# Mutating a nanobody against superoxide dismutase

The target is Cu-Zn superoxide dismutase from Streptomyces.

Target sequence: MTAEGGDGEIREQDMVAAGTFVRAVGAVAGAAALVMLTGGASGAREVTAAEGVGAASRAGDVRGGGVWMRAQGSFAPPNAFVPSSAVTYAMDRVPAAAGIEIGQHSDESGTAVWARLSGLVPNRAYGMHVHTSPCGADPKAAGPHYQHRAEGHADPANEVWLDFRTDGEGNGESWVLHDWSFREGGARSVVIHDEQGGAGDRLACFTVPFGSYGRG

Starting nanobody, numbered sequentially along the chain: QVQLVESGGGLVQAGGSLRLSCTASGYISSSDYYAWYRQAPGKERELVAAITGNDHASYADSVKGRFTISRDNTKNTVSLQMDSLKPEDTAVYYCNAARLYMDSDYIEHFWGQGTQVTVSS

The two are predicted to dock like this:
Amino acid sequence: MTAEGGDGEIREQDMVAAGTFVRAVGAVAGAAALVMLTGGASGAREVTAAEGVGAASRAGDVRGGGVWMRAQGSFAPPNAFVPSSAVTYAMDRVPAAAGIEIGQHSDESGTAVWARLSGLVPNRAYGMHVHTSPCGADPKAAGPHYQHRAEGHADPANEVWLDFRTDGEGNGESWVLHDWSFREGGARSVVIHDEQGGAGDRLACFTVPFGSYGRG
Amino acid sequence: QVQLVESGGGLVQAGGSLRLSCTASGYISSSDYYAWYRQAPGKERELVAAITGNDHASYADSVKGRFTISRDNTKNTVSLQMDSLKPEDTAVYYCNAARLYMDSDYIEHFWGQGTQVTVSS
Repeated sequence: MTAEGGDGEIREQDMVAAGTFVRAVGAVAGAAALVMLTGGASGAREVTAAEGVGAASRAGDVRGGGVWMRAQGSFAPPNAFVPSSAVTYAMDRVPAAAGIEIGQHSDESGTAVWARLSGLVPNRAYGMHVHTSPCGADPKAAGPHYQHRAEGHADPANEVWLDFRTDGEGNGESWVLHDWSFREGGARSVVIHDEQGGAGDRLACFTVPFGSYGRG
Repeated sequence: QVQLVESGGGLVQAGGSLRLSCTASGYISSSDYYAWYRQAPGKERELVAAITGNDHASYADSVKGRFTISRDNTKNTVSLQMDSLKPEDTAVYYCNAARLYMDSDYIEHFWGQGTQVTVSS
């Protein structure tokens, strides 16, 4: 328990373990660095699965609840004997058995999405975005980028970009906040791209059941 | 513990420019998210601009094309260049940093004290 971030201890030692999400705690103006408590000893977090089950909220920070989702997968080629919701189209850049975990929290303040990846090529930049359709054997099956408003161009404010760079061990992570929520059924996958930004060949796809909050 | 200090606010005529700055102290991760929010009297706080740990910027529709957010991880600063200011931009502007704790599904927010921006007609 050094002050090191790696607040993995948080899972149960709770500080924070009660599950946590985008907080609008600073909804009040001011220098509310909401010190959630350094030094550990925070309360537990309740984490449950799926919308009615997986919503986790922090007492005092979230007014009611929210939708949350967590999904994880291991990449396999499209024709693998055992089907996987995580498909790689380019095993030299997204190897088989590389890992991906995606999390989402949406509430009245908006939506956070995060990603954690392992087993990728070290020291490499990747693009990653949320897409409208489930993955298939054809990379195009995932459809276009999810857009909050229909537009003819890619825009990080209107889409969900999770671009990342891997470290020397092939691990990467990324996250984004938006002040809007997914349309119900409109976001169905994340796609890893060969380049960061709005372009690049599709290297891999992970089918993800993103939830919607509020009016769908 | 992270502390955020804003500067650069003030009074400016419509059509003018201001540059807000926010300096973060304490332990800062390059993956932290930064944003500027604003709140006018009697209104809800609203997101103005945000920049991710991967340097992707996003903007509210009301400021697109006029405001530019940027960050400098070596100085732990986040800036908001505000051009073509309108009286409707009058508000207290708050710097926000957010840190995600993935294993506990928790996002910690840090806020500055706010800096007043007043745009006269």

Every structure and every change in binding described here is a computer prediction rather than a measurement.

## 1. Ser104→Ile

Q: The starting nanobody is our baseline, and its Ser104, in CDR3, has no stable contact with the target. What does Ser104→Ile do?

A: Predicted affinity is about the same. The pose shifts and isoleucine grazes target Arg70, probably burying too little surface to matter.

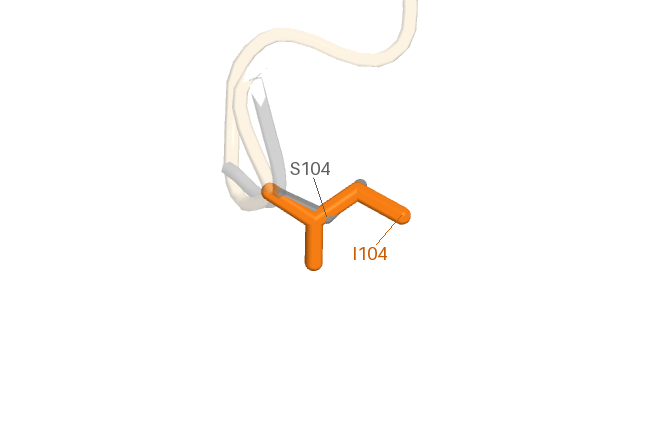
Ser104→Ile, with no target residue near enough to draw; close-ups show old side chains in gray, new ones in orange and target residues in blue. Dashes in these pictures mark polar contacts in a single prediction; a bond that most other predictions lack is treated as absent in the text.

## 2. Ser104→Thr and Tyr106→Phe

Q: Neither of these CDR3 residues holds on to the target. How does a mutant with Ser104→Thr and Tyr106→Phe compare?

A: The predicted effect is neutral. Thr104 brushes target Arg70, and Phe106 finds no steady partner. Binder Asp103 gains a backbone hydrogen bond to Arg70, with no evident benefit.

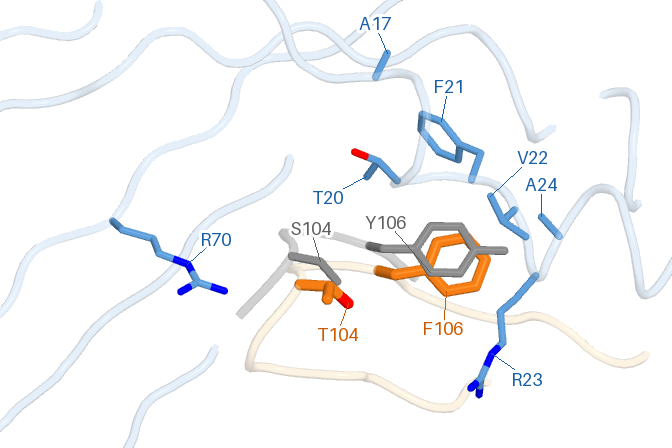
Ser104→Thr and Tyr106→Phe, with target residues including Phe21, Val22 and Arg70.

## 3. Tyr101→His and Ile107→Arg

Q: In CDR3, Tyr101 lacks a lasting contact, while Ile107 rests against target Val22 and Trp175. What follows from Tyr101→His with Ile107→Arg?

A: The mutant badly underperforms in silico, and no reliable binding pose emerges. Putting a charge into a hydrophobic contact is a plausible cause, but the two mutations cannot be separated.

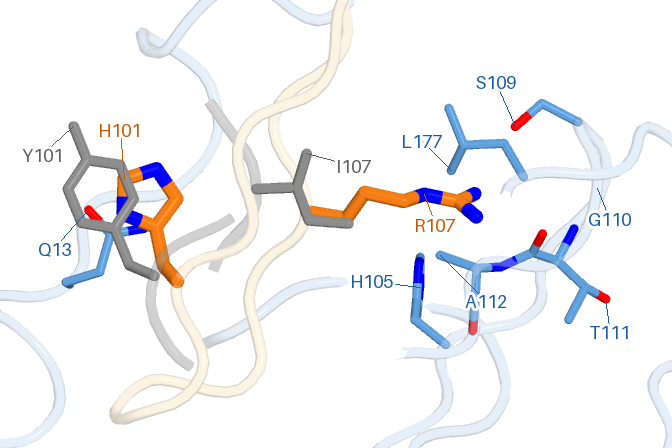
Tyr101→His and Ile107→Arg, with target residues including His105, Ala112 and Leu177.

## 4. Asp105→Gly and Ile107→Val

Q: Asp105 in CDR3 forms a salt bridge with target Arg70, and Ile107 lies on target Val22 and Trp175. What happens with Asp105→Gly and Ile107→Val?

A: The pair is expected to enhance affinity, and this mutant becomes the baseline. Gly105 lightly touches target Trp68, His105 and Trp114, Val107 stays on Trp175, and binder Asp103 gains a backbone hydrogen bond to Arg70. Smaller residues may let the loop settle well enough to offset the lost salt bridge, though neither mutation can be credited alone.

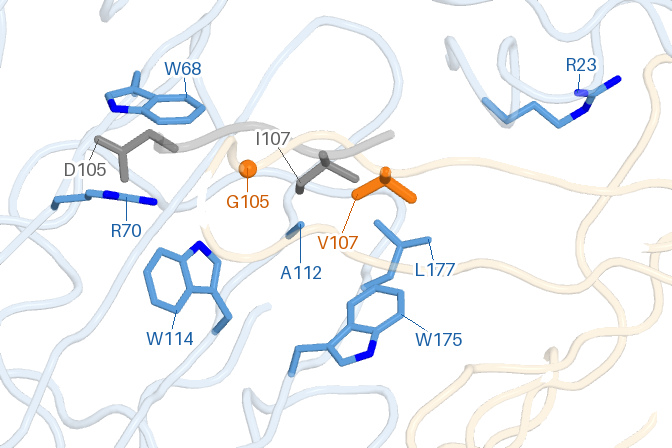
Asp105→Gly and Ile107→Val, with target residues including Trp68, Arg70, Trp114 and Trp175.

## 5. Tyr33→Gln

Q: Tyr33 in CDR1 packs against target Trp175 and Leu177. How does Tyr33→Gln fare?

A: Predicted affinity is higher, so Gln33 joins the baseline. Glutamine still lies against Trp175 and also hydrogen-bonds to its backbone. A flexible amide probably suits this strand because it can satisfy an exposed backbone group while preserving some packing.

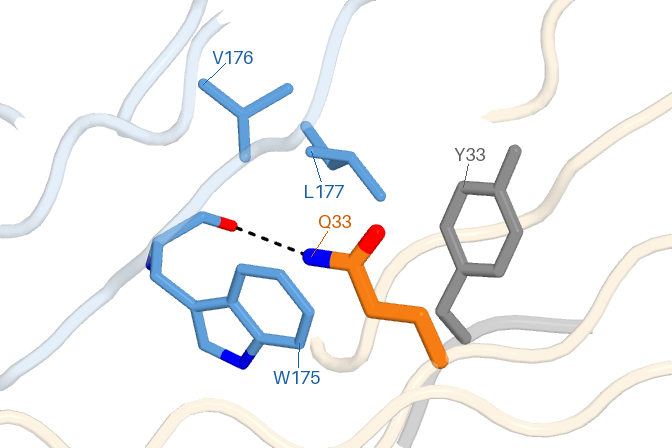
Tyr33→Gln, with target Trp175, Val176 and Leu177.

## 6. Tyr101→Arg and Tyr106→Pro

Q: In the baseline's CDR3, Tyr101 has no steady partner and Tyr106 just reaches target Trp68. What do Tyr101→Arg and Tyr106→Pro bring?

A: The predicted effect is negative. Pro106 packs against Trp68, while Arg101 makes no lasting contact. Binder Met102 and Asp103 lose their backbone hydrogen bonds to target Arg70, and Asp103 comes near the like charge of target Glu101. Proline may distort the loop, although arginine could also contribute.

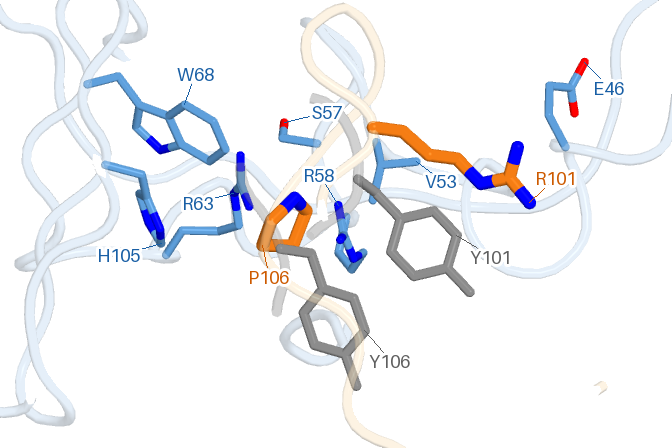
Tyr101→Arg and Tyr106→Pro, with target residues including Arg63, Trp68 and His105.

## 7. Leu100→Tyr

Q: Leu100 in CDR3 sits against target Trp114 and Trp175. What is the effect of Leu100→Tyr?

A: It is expected to reduce affinity sharply. Tyrosine touches both tryptophans and target Ala112, but the nanobody adopts a different pose. The rigid ring probably cannot fit where leucine does.

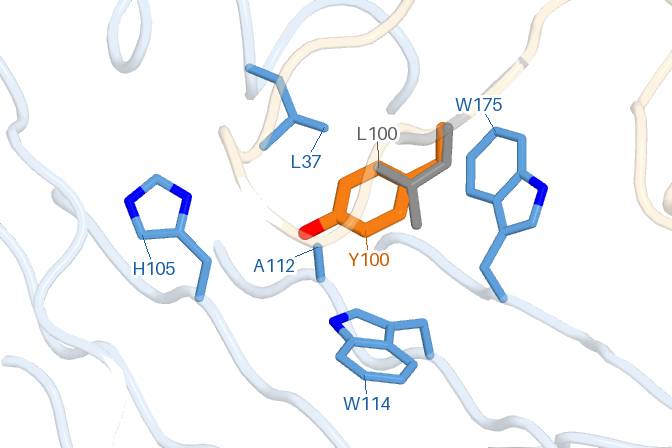
Leu100→Tyr, with target residues including Ala112, Trp114 and Trp175.

## 8. Leu100→Val

Q: The baseline still has Leu100 against those two tryptophans. What about Leu100→Val?

A: Predicted affinity is far lower. Valine reaches both rings, but the pose shifts, and target Trp175 loses its backbone hydrogen bond with binder Ser31 and its packing with binder Val107, while gaining contact with binder Met102. A shorter side chain that branches next to the backbone may keep these contacts only by displacing its neighbors.

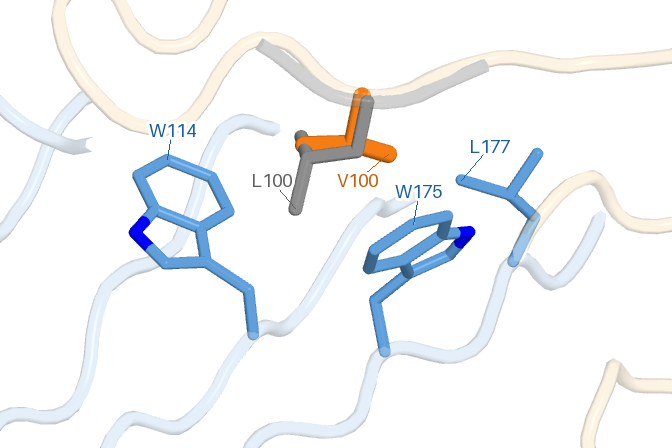
Leu100→Val, with target Trp114, Trp175 and Leu177.

## 9. Val107→Glu

Q: Val107 in CDR3 now contacts target Trp175 and Leu177. Where does Val107→Glu leave us?

A: This mutation is expected to hurt. Glutamate leaves Trp175 and only skims target Ala112 and Leu177. The patch seems to prefer a nonpolar partner, which also fits the result for the mutant carrying Arg107.

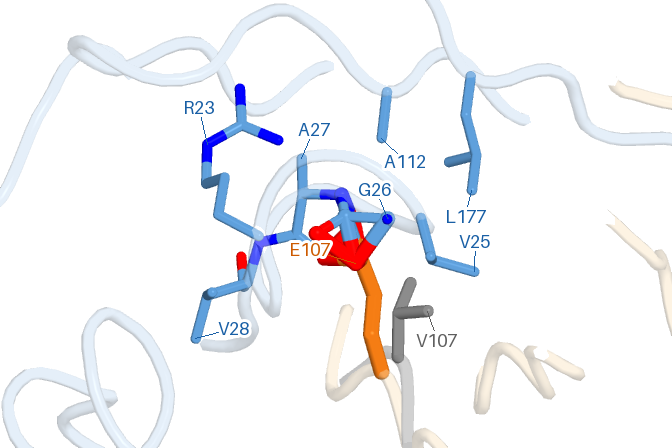
Val107→Glu, with target residues including Arg23, Ala112 and Leu177.

## 10. Leu100→Met

Q: Back at Leu100, which leans on target Trp114 and Trp175, what does Leu100→Met do?

A: The mutant matches the baseline in silico and is not carried forward. Met100 keeps both contacts, while binder Met102 adds a backbone hydrogen bond to Trp114 and packs against target Ser174 and Trp175. Methionine is flexible, nonpolar and close to leucine in volume, so it probably fills the same space.

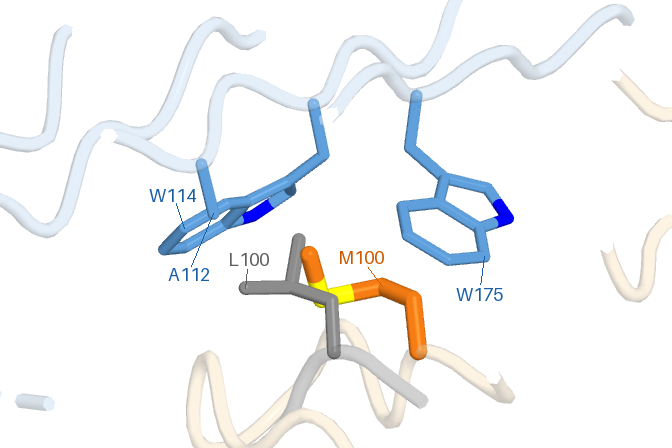
Leu100→Met, with target Ala112, Trp114 and Trp175.

## 11. Leu100→Pro

Q: Starting again from Leu100 and its contacts with the target's tryptophan pair, how does Leu100→Pro compare?

A: The predicted effect is strongly negative. Proline keeps Trp175 but loses Trp114. Its ring is probably too short to span both, and it also constrains the backbone of CDR3.

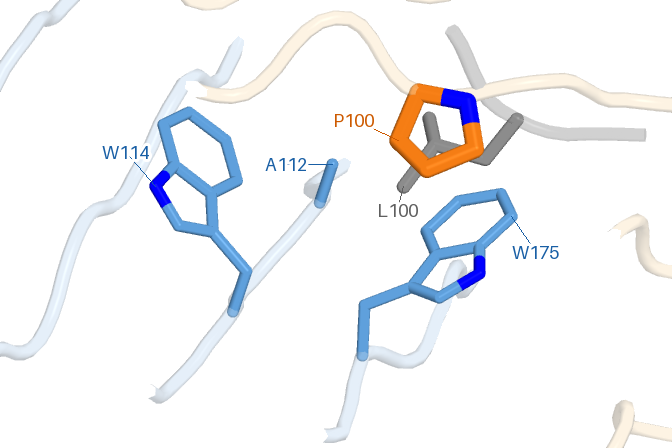
Leu100→Pro, with target Ala112, Trp114 and Trp175.

## 12. Gly105→Leu

Q: The baseline's Gly105 makes a backbone hydrogen bond to target His105. What comes of Gly105→Leu?

A: It is expected to hurt considerably. Leucine packs against target Trp68, Arg70, Gly103 and Trp114, but the bond to His105 disappears and binder Met102 loses its packing with target Arg116. The loop may need glycine's small size or backbone freedom to sit properly, which the added contacts apparently cannot replace.

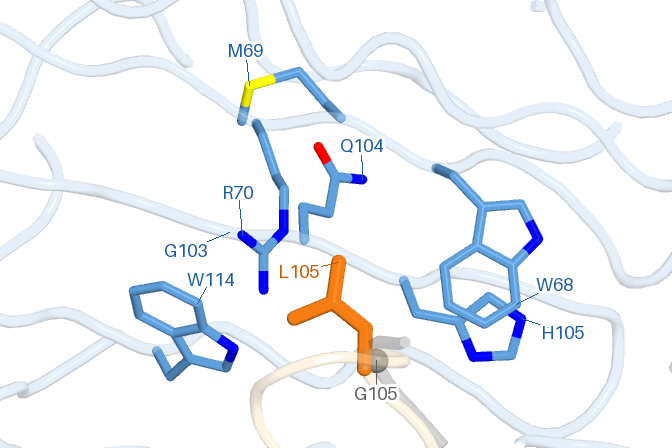
Gly105→Leu, with target residues including Trp68, Arg70, His105 and Trp114.

## 13. His56→Val

Q: His56 in CDR2 packs against target Trp161 and Asp163 and hydrogen-bonds to the latter. What does His56→Val change?

A: The mutant outperforms the baseline in silico by a wide margin and replaces it. Valine gives up the hydrogen bond, keeps both packing contacts and adds target Pro156. Binder Ser58 also reaches Pro156, while binder Asn54 gains packing on target Phe164 and a hydrogen bond to the backbone of target Glu173. A compact nonpolar residue probably suits the proline and tryptophan and lets all of CDR2 fit more closely.

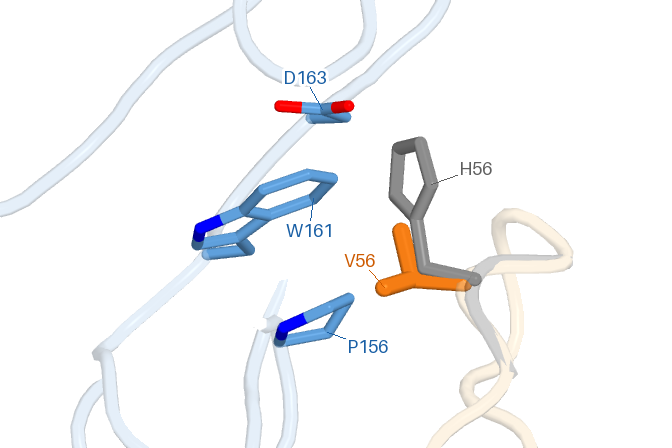
His56→Val, with target Pro156, Trp161 and Asp163.

## 14. Tyr101→Phe

Q: In the new baseline, Tyr101 of CDR3 rests on target Ala3. What happens with Tyr101→Phe?

A: No real change in affinity is expected. Phenylalanine has no stable target contact, suggesting that neither the hydroxyl nor the contact with Ala3 contributes much.

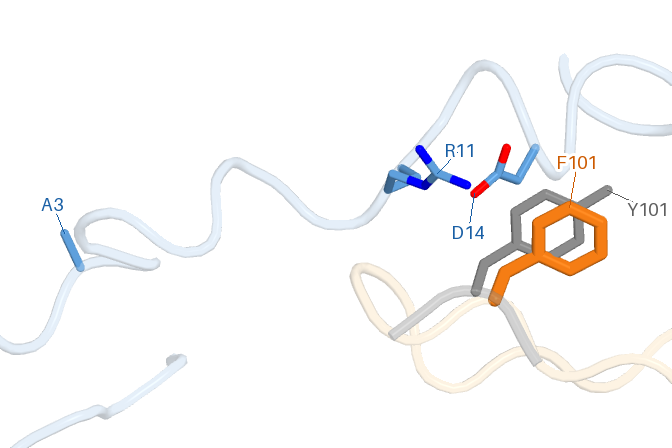
Tyr101→Phe, with target Ala3, Arg11 and Asp14.

## 15. Ser58→Arg

Q: Ser58 in CDR2 lies against target Pro156 and Ala157. How does Ser58→Arg fare?

A: Predicted affinity holds level, and serine stays. Arginine keeps both contacts, reaches target His178 and hydrogen-bonds to the backbone of target Leu177. However, binder Val56 loses Pro156, so gains and losses may cancel.

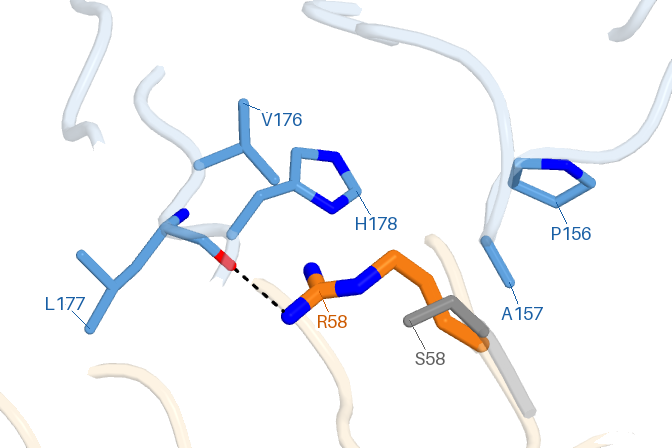
Ser58→Arg, with target residues including Pro156, Ala157, Leu177 and His178.

## 16. Tyr106→Asp

Q: Tyr106 in CDR3 has no consistent target contact in this baseline. What is the effect of Tyr106→Asp?

A: It is expected neither to help nor to hurt. Aspartate only brushes target His105. The position probably faces mostly solvent, where either a ring or a charge is tolerated.

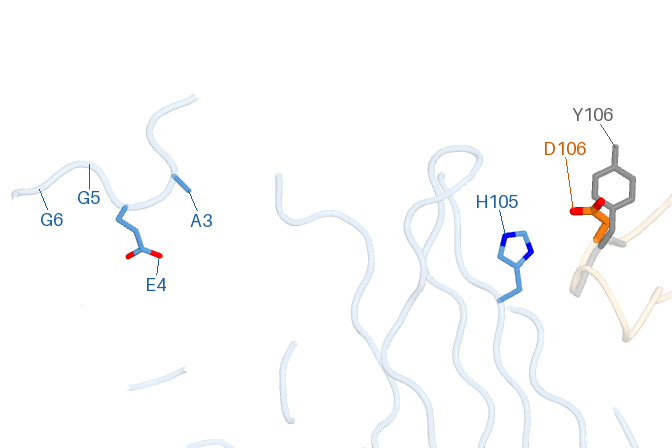
Tyr106→Asp, with target residues including Ala3, Glu4 and His105.

## 17. Asn54→Tyr and Ala98→Asp

Q: Asn54 in CDR2 hydrogen-bonds to the backbones of target Asp163 and Glu173 and packs against Asp163 and Phe164. Ala98 in CDR3 touches target Trp175. What follows from Asn54→Tyr with Ala98→Asp?

A: Predicted affinity is lower. Tyr54 hydrogen-bonds to Glu173 and lies along the target strand from Glu173 to Trp175, leaving Asp163 and Phe164. Asp98 contacts target Leu177 instead of Trp175, and binder Val107 also loses Trp175, although binder Asp103 gains a salt bridge to target Arg116. The lost bonds to the backbone, the charge beside a hydrophobic patch, or both could be responsible.

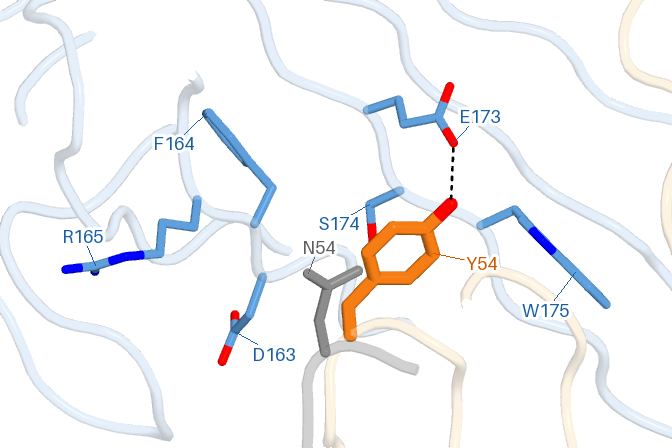
Asn54→Tyr, with target residues including Asp163, Phe164, Glu173 and Trp175.

## 18. Glu108→His

Q: Glu108 in CDR3 makes no steady contact with the target. What does Glu108→His do?

A: The predicted effect is negligible, and the baseline stands. Histidine finds no partner either, so this position probably lies outside the interface.

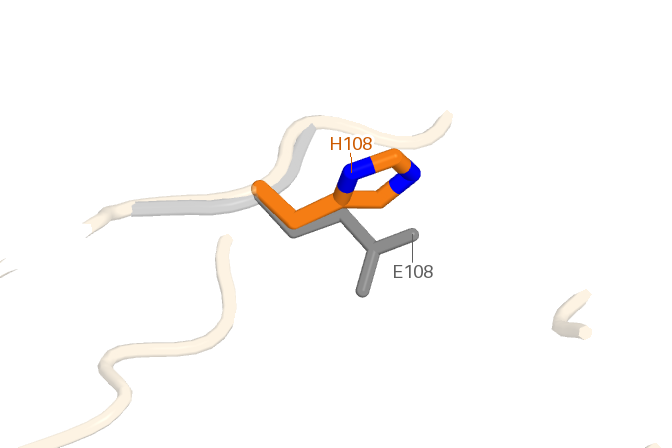
Glu108→His, with no target residue near enough to draw.

## The final design

The best design carries Tyr33→Gln, His56→Val, Asp105→Gly and Ile107→Val. Its predicted affinity is far higher than that of the starting nanobody, and its interface is modelled with confidence.

Final sequence: QVQLVESGGGLVQAGGSLRLSCTASGYISSSDQYAWYRQAPGKERELVAAITGNDVASYADSVKGRFTISRDNTKNTVSLQMDSLKPEDTAVYYCNAARLYMDSGYVEHFWGQGTQVTVSS

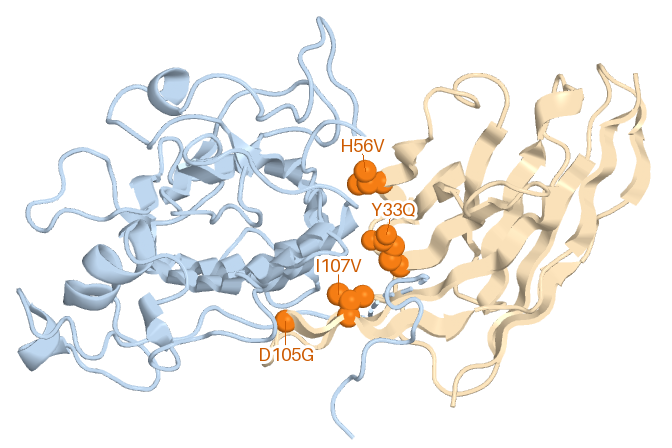
The final complex, with the target in pale blue, the binder in pale orange and the side chains that differ from the start as orange spheres.

## What the target wants

The predictions favor a binder built around target Trp175 and its neighbors Trp114 and Leu177. Binder position 100 needs a medium-sized, flexible, nonpolar side chain, leucine or methionine, to span the tryptophans. Ala98, Met102 and Val107 complete this packing. In CDR1, Ser31 makes a backbone hydrogen bond to Trp175, and glutamine is preferred over tyrosine at 33.

Against target Pro156 and Trp161, compact valine is strongly favored over histidine at binder position 56, with Asn54 bonding to the target backbone nearby. Framework Asp61 and Lys64 form salt bridges with target Arg149 and Asp155, though their importance is untested. Binder positions 104 and 108 tolerate the substitutions tried, as do 58, 101 and 106 when mutated singly.

The predictions argue against tyrosine, valine or proline at 100, a charge at 107, and a bulky replacement for Gly105. Above all, they favor side chains that let the loops sit well, since extra contacts bring no expected gain when they come at the expense of neighboring ones.